# Editing a minibinder against a Sinorhizobium LuxR family regulator

The target was a LuxR family transcriptional regulator from Sinorhizobium, and the sequence used may represent only one domain of it. The binding site combined an exposed β-strand with neighbouring helices and loops, offering backbone hydrogen-bonding groups, aromatic and aliphatic surfaces, and several charged side chains.

Target sequence: MKESSEPTLRREADEDMSFEFDPASVRTEYELLHLMRRLIARYRFQRFLIARLPLAEQQRFSESLVLSNWPAELVRQYDVSGAFHASVLVERLRQTKLPLAGGAELLDAARGDGGEMSVRQLQADSDMARHFALLLHTTYGEPFVVMLSGARDEPVGAERAVLYLTLVQLFECLERTFDAGSTVREKLSGREIECLRWAAAGKSSDEIAIILGISAYTVSSYFKSATRKLDAVNRMQAIARAMRMKLI

Starting design, a 93-residue minibinder: GGERYRLRLRVHGPPPIEFLDAPPEEDDDDVDAELTNEDGETERFPAKARVSKDEDGRLILRLEHRGKVRFFRLFTILVADDELLFEAEEIDR

All structures and changes in binding described here were computed by structure prediction, and none was measured at the bench.

In the starting model, the binder's fifth strand paired with the target's strand at Val66 and Ser68, while its first helix lay against the target helix bearing Tyr30, His34 and Arg37. Each round made one edit to the binder and compared the result with the parent sequence, meaning the best design up to that point.

## Round 1: P23F

Binder Pro23, a loop residue with no consistent target contact, became phenylalanine. With this edit, the complex was predicted to be about as stable as before, and the parent sequence was kept.

Phe23 rested against target Tyr30, and binder Arg58 picked up a contact with target Thr28. The added aromatic contact may have been too peripheral to matter, or offset by the loss of proline's rigidity.

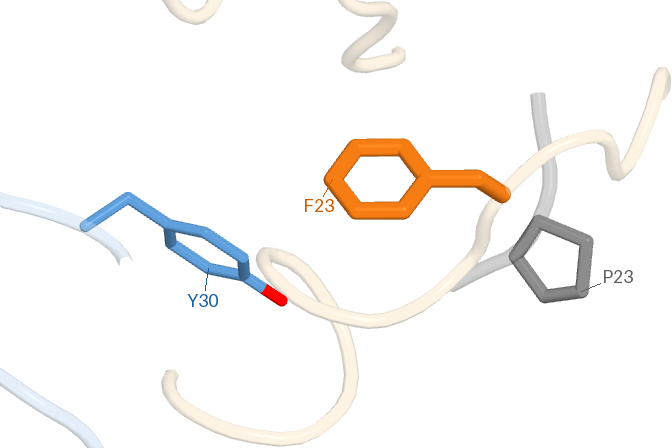
P23F beside target Tyr30, with the old side chain in gray, the new one in orange and target residues in blue. Each close-up shows one of several predicted models, with close polar atoms joined by dashes; the text goes by what most predictions agree on, which may be fewer bonds.

## Round 2: L78V

Leu78, in the binder's fifth strand, lay against target Leu65 and was shortened to valine. The prediction was a probable improvement in binding, and L78V became part of the parent sequence.

Val78 still met Leu65 and now touched target Ser68 too. Binder Arg10 also no longer sat near the like-charged target Arg76. Valine is compact and favors strand conformations, so it plausibly fitted more snugly where the two strands met.

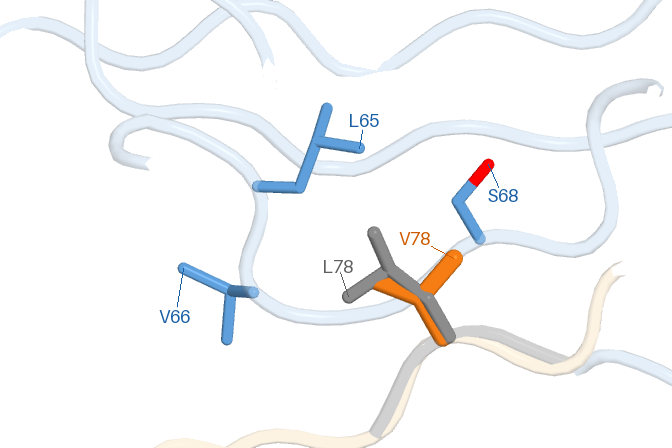
L78V with target Leu65, Val66 and Ser68.

## Round 3: T76V

Thr76, in the same binder strand, leaned on target Val66. Changing it to valine replaced a hydroxyl with a methyl group. The computed call was weaker binding, so the edit was dropped.

Val76 kept the Val66 contact, but neighbouring binder Ile77 lost its packing against target Leu33 and Leu67. Threonine and valine are nearly the same shape, which suggested that the hydroxyl helped the strand sit properly, although no hydrogen bond from it to the target was seen.

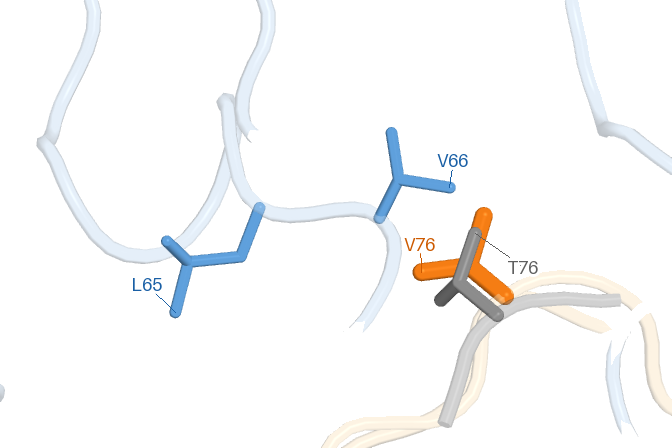
T76V with target Leu65 and Val66.

## Round 4: R4A

Arg4, in the binder's first strand, only grazed target Gly181 and was cut back to alanine. Against the parent sequence, computed binding was flat, and the edit was not kept.

Ala4 faintly touched target Val184, and binder Phe75 settled against that same residue. Binder Arg10 returned to the vicinity of target Arg76. The long, charged side chain at position 4 apparently contributed little.

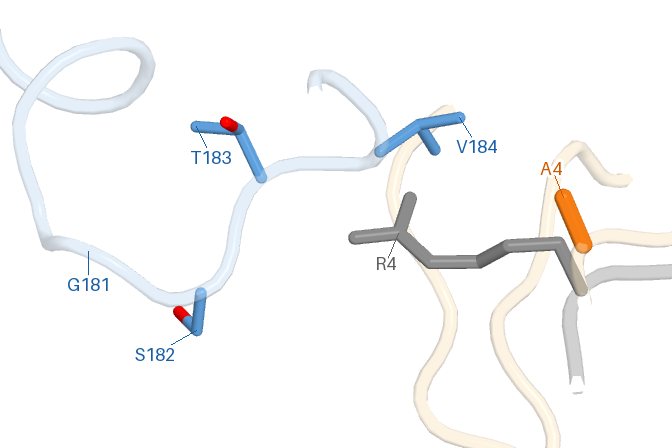
R4A near the target loop from Gly181 to Val184.

## Round 5: D21A

Asp21, in the binder's first helix, hydrogen-bonded to target Tyr30 and His34. It was replaced by alanine. The resulting complex was predicted to be far less stable, and the parent sequence stood.

Ala21 made only slight contact with Tyr30, and a salt bridge between binder Arg6 and target Glu63 also disappeared. A carboxylate can accept hydrogen bonds from both a tyrosine hydroxyl and a histidine ring, whereas a methyl group accepts none. Those bonds probably anchored this side of the interface.

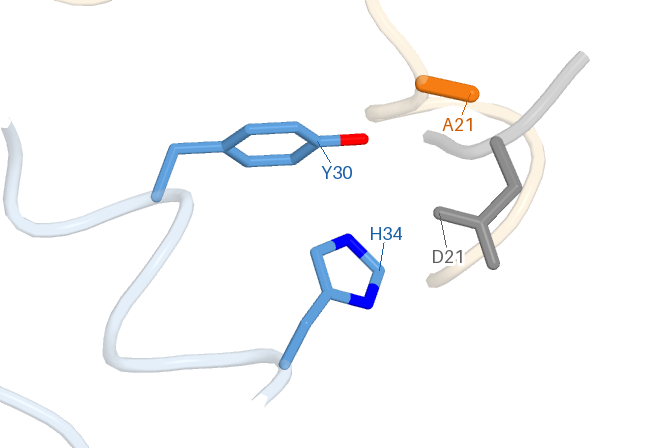
D21A with target Tyr30 and His34.

## Round 6: F75R

Phe75, in the binder's fifth strand, brushed target Glu29 and Gly181 and was changed to arginine. For predicted binding this was a probable wash, and phenylalanine stayed.

Arg75 lay loosely near target Glu29, Ser182 and Thr183, while binder Ala80 gained a contact with target Pro71. No salt bridge formed with Glu29. Having an opposite charge nearby seemed to offer little without a close pairing.

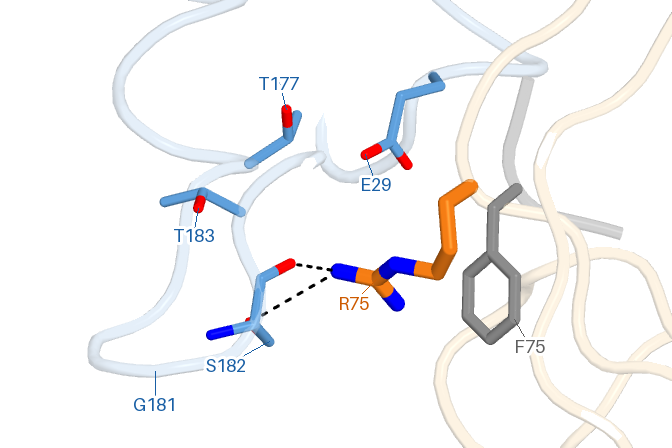
F75R with target Glu29, Thr177, Gly181, Ser182 and Thr183.

## Round 7: V78I

Binder Val78, which touched target Leu65 and Ser68, was lengthened to isoleucine. The predicted call on binding was worse, and valine was retained.

Ile78 reached the same target residues, but binder Ile77 lost contact with target Leu33. Isoleucine is β-branched like valine, so branching alone could not explain valine's advantage. Since both leucine and isoleucine fared less well, size was the likelier reason: an extra carbon may have kept the strand from seating fully.

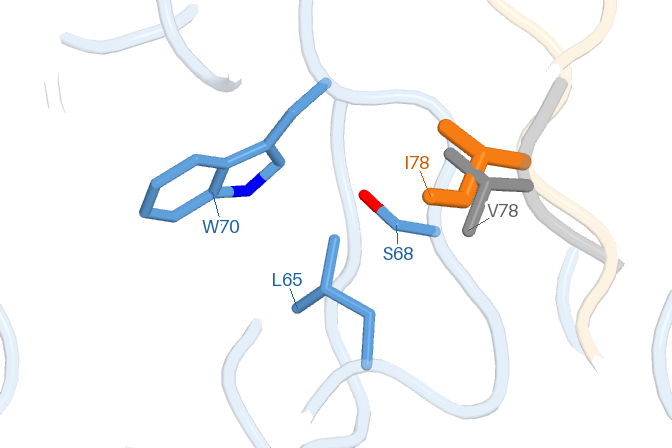
V78I with target Leu65, Ser68 and Trp70.

## Round 8: P15A

Pro15, in a binder loop, had no lasting contact with the target and became alanine. The computed comparison with the parent sequence showed essentially no change, so the edit was set aside.

Ala15 likewise stayed clear of the target, although binder Phe75 gained a contact with target Thr183. The interface did not appear to depend on a proline here.

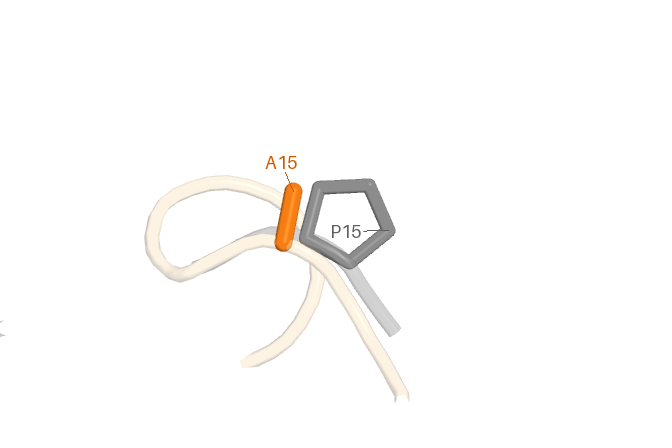
P15A, with no target residue close enough to be drawn.

## Round 9: I77V

Binder Ile77 packed against target Glu29, Tyr30, Leu33 and Leu67, and its backbone hydrogen-bonded to those of Val66 and Ser68. The edit trimmed it to valine. The model predicted a less stable complex, and isoleucine was kept.

Val77 preserved the backbone pairing and the Leu33 contact but no longer reached Glu29, Tyr30 or Leu67. The missing carbon probably left the space between the target's helix and strand underfilled. Adjacent strand residues point in opposite directions, which helps explain how positions 77 and 78 could prefer different sizes.

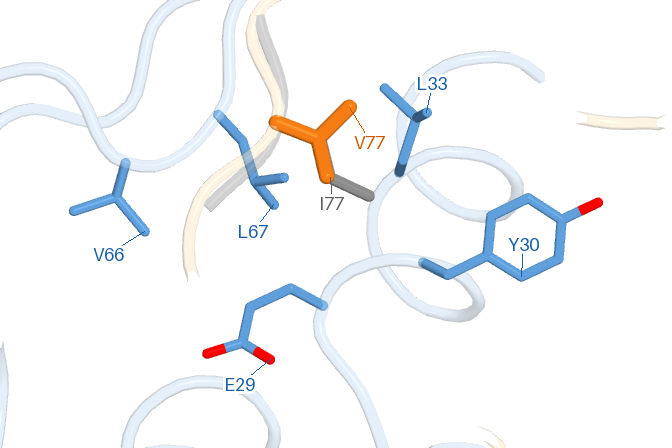
I77V among target Glu29, Tyr30, Leu33, Val66 and Leu67.

## Round 10: V79H

Binder Val79 rested on target Leu33 and formed a backbone hydrogen bond with Ser68. It was exchanged for histidine. The prediction was a probable impairment of binding, and the edit was discarded.

His79 held on to both interactions and also touched target Asn69, while binder Ala80 met target Pro71. The extra contacts did not account for the result. A larger, polar ring may simply have been a poorer partner for leucine than valine was.

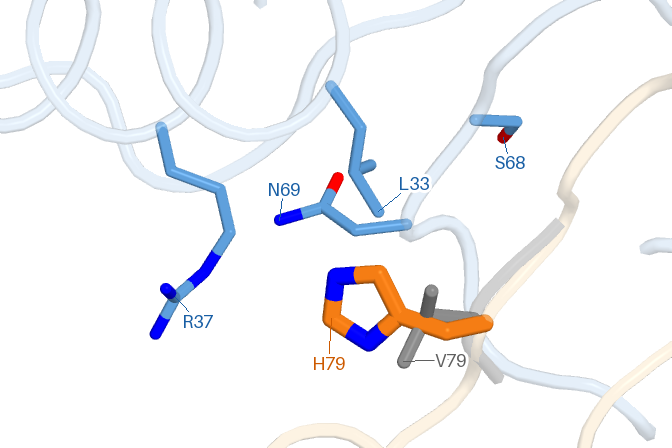
V79H with target Leu33, Arg37, Ser68 and Asn69.

## Round 11: D21Y

Binder Asp21, the hydrogen-bond partner of target Tyr30 and His34, was this time replaced by tyrosine. The call on predicted binding was far worse, leaving the parent sequence unchanged.

The variant could not be placed reliably on the target, so its contacts were unknown. Tyrosine can form hydrogen bonds, but it is uncharged and holds its hydroxyl much farther from the backbone. Together with D21A, this suggested a need for a short side chain with well-placed acceptors.

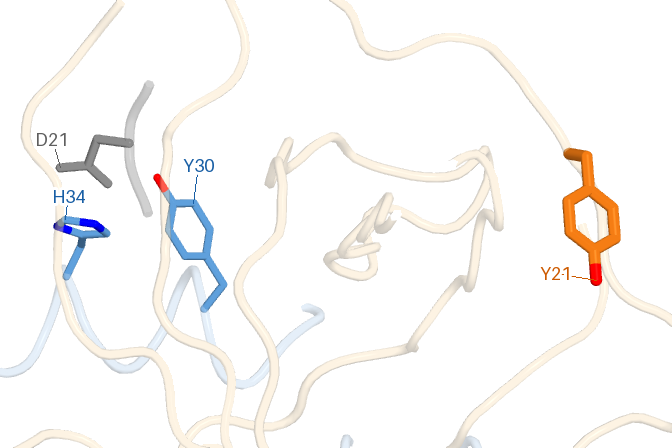
D21Y laid onto the earlier design's pose, with target Tyr30 and His34.

## Round 12: L59M

Leu59, in the binder's fourth strand, sat against target Tyr30 and became methionine. Relative to the parent sequence, the computed effect on binding was negative, and leucine remained.

Met59 still touched Tyr30, but adjacent binder Arg58 lost its salt bridge with target Glu29. The more flexible, unbranched methionine may have supported the tyrosine less firmly and let this part of the interface shift.

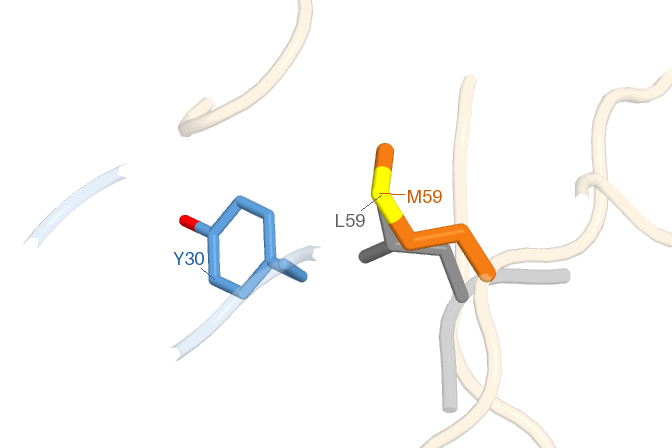
L59M against target Tyr30.

## Round 13: A80S

Ala80, in the loop just after the binder's fifth strand, touched target Ala72 and was changed to serine. With this edit the complex was predicted to be more stable, and A80S joined L78V in the parent sequence.

Ser80 kept the Ala72 contact and added a hydrogen bond to the backbone of target Trp70. Binder Phe75 also contacted target Thr183, but that had happened without benefit in round 8. The new hydrogen bond was the likelier cause, securing the end of the paired strand with little added bulk.

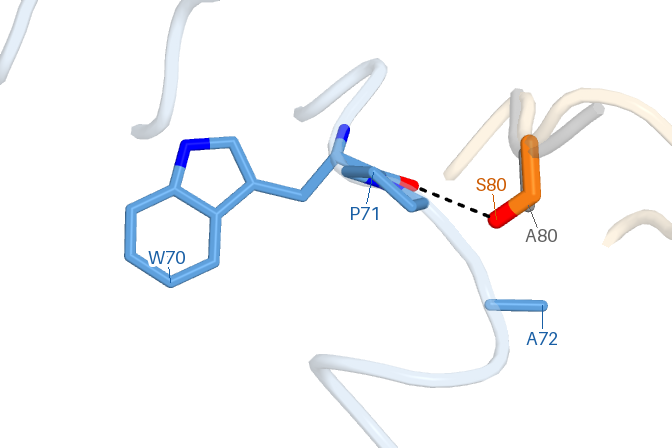
A80S with target Trp70, Pro71 and Ala72.

## Round 14: R66D

Binder Arg66, a loop residue without a persistent target contact, had its charge reversed by an edit to aspartate. Predicted binding came out as a probable wash, and the edit was not carried forward.

Asp66 made no consistent contact either, and binder Phe75 slipped away from target Thr183. Neither that contact nor the charge on this loop residue seemed to matter much.

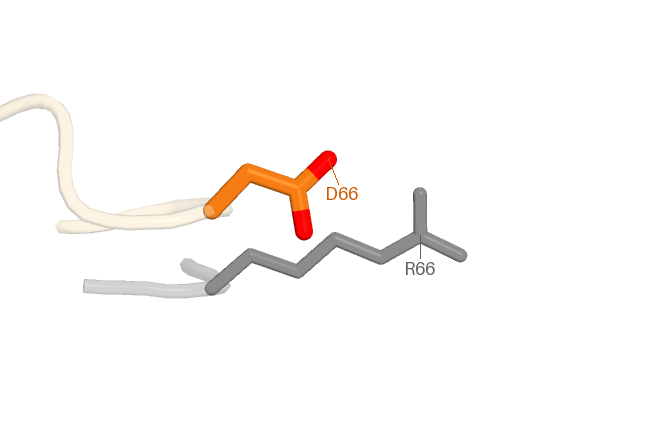
R66D, with no target residue near enough to be shown.

## Round 15: E83W

Glu83, in a binder loop, lay against target Ala72 and was replaced by tryptophan. The computed call was poorer binding, so glutamate stayed.

Trp83 touched both Ala72 and target Val75, and the contacts alone did not explain the decline. Target Arg76 was nearby and had formed a salt bridge with Glu83 in the starting design, though not in the parent sequence. An acidic side chain may still have suited this positive neighbourhood better than a bulky ring.

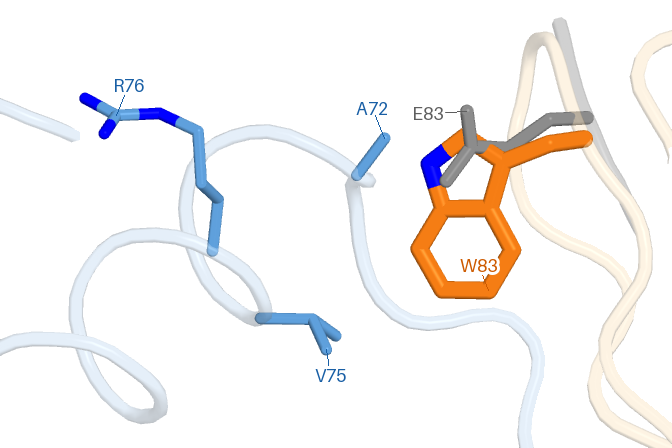
E83W with target Ala72, Val75 and Arg76.

## Round 16: K53E

Lys53, in the binder's third strand, packed against target Tyr30 and became glutamate. Compared with the parent sequence, the edit was computed to weaken binding and was rejected.

Glu53 only skimmed Tyr30, while binder Phe75 gained a contact with target Gly181. Lysine's long hydrocarbon chain can lie along an aromatic ring, and the shorter glutamate probably covered it less well. A negative charge in the region of target Glu29 may also have been unfavorable.

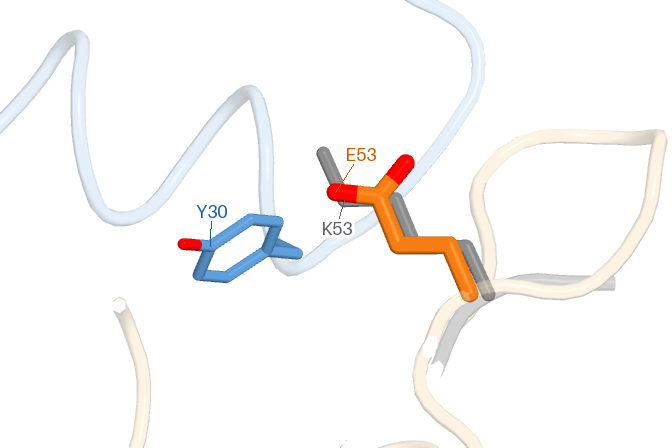
K53E beside target Tyr30.

## The final design

The best design carried L78V and A80S. It was predicted to bind far better than the starting design, with a confidently modelled interface.

Final sequence: GGERYRLRLRVHGPPPIEFLDAPPEEDDDDVDAELTNEDGETERFPAKARVSKDEDGRLILRLEHRGKVRFFRLFTIVVSDDELLFEAEEIDR

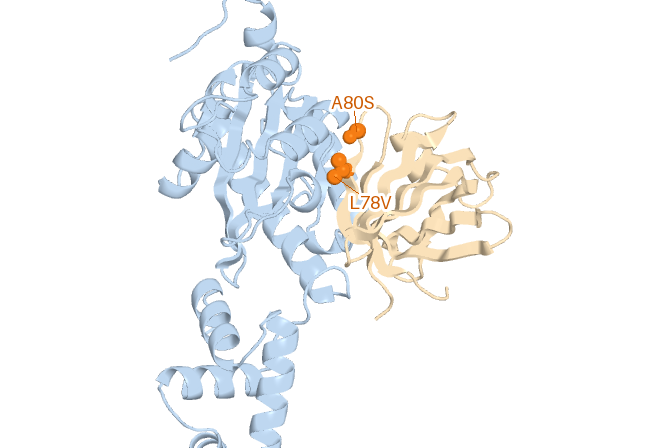
The final complex, with the target in pale blue, the binder in pale orange and the side chains that differ from the start as orange spheres.

## What this target wants from a binder

The predictions favor a binder strand paired with the backbone of target Val66 and Ser68, with each side chain closely sized to its place. On the binder, that means threonine at 76, isoleucine at 77 to fill the space by target Tyr30, Leu33 and Leu67, and compact valines at 78 and 79. A serine at 80 adds a hydrogen bond to the target's Trp70 backbone.

They also favor close attention to target Tyr30. Binder Asp21, which hydrogen-bonds to it and to His34, was the most sensitive position tested, and binder Lys53 and Leu59 supply packing against the ring. At binder position 83, near target Arg76, glutamate is preferred to tryptophan.

The changes to avoid, by these predictions, are losing the aspartate at 21, shrinking 77, enlarging 78, putting a polar ring at 79 and reversing the charge at 53. Even conservative swaps at 59 and 76 were unfavorable. The edits tried at binder positions 4, 15, 23, 66 and 75 made little difference, and extra contacts alone were no guarantee of better predicted binding.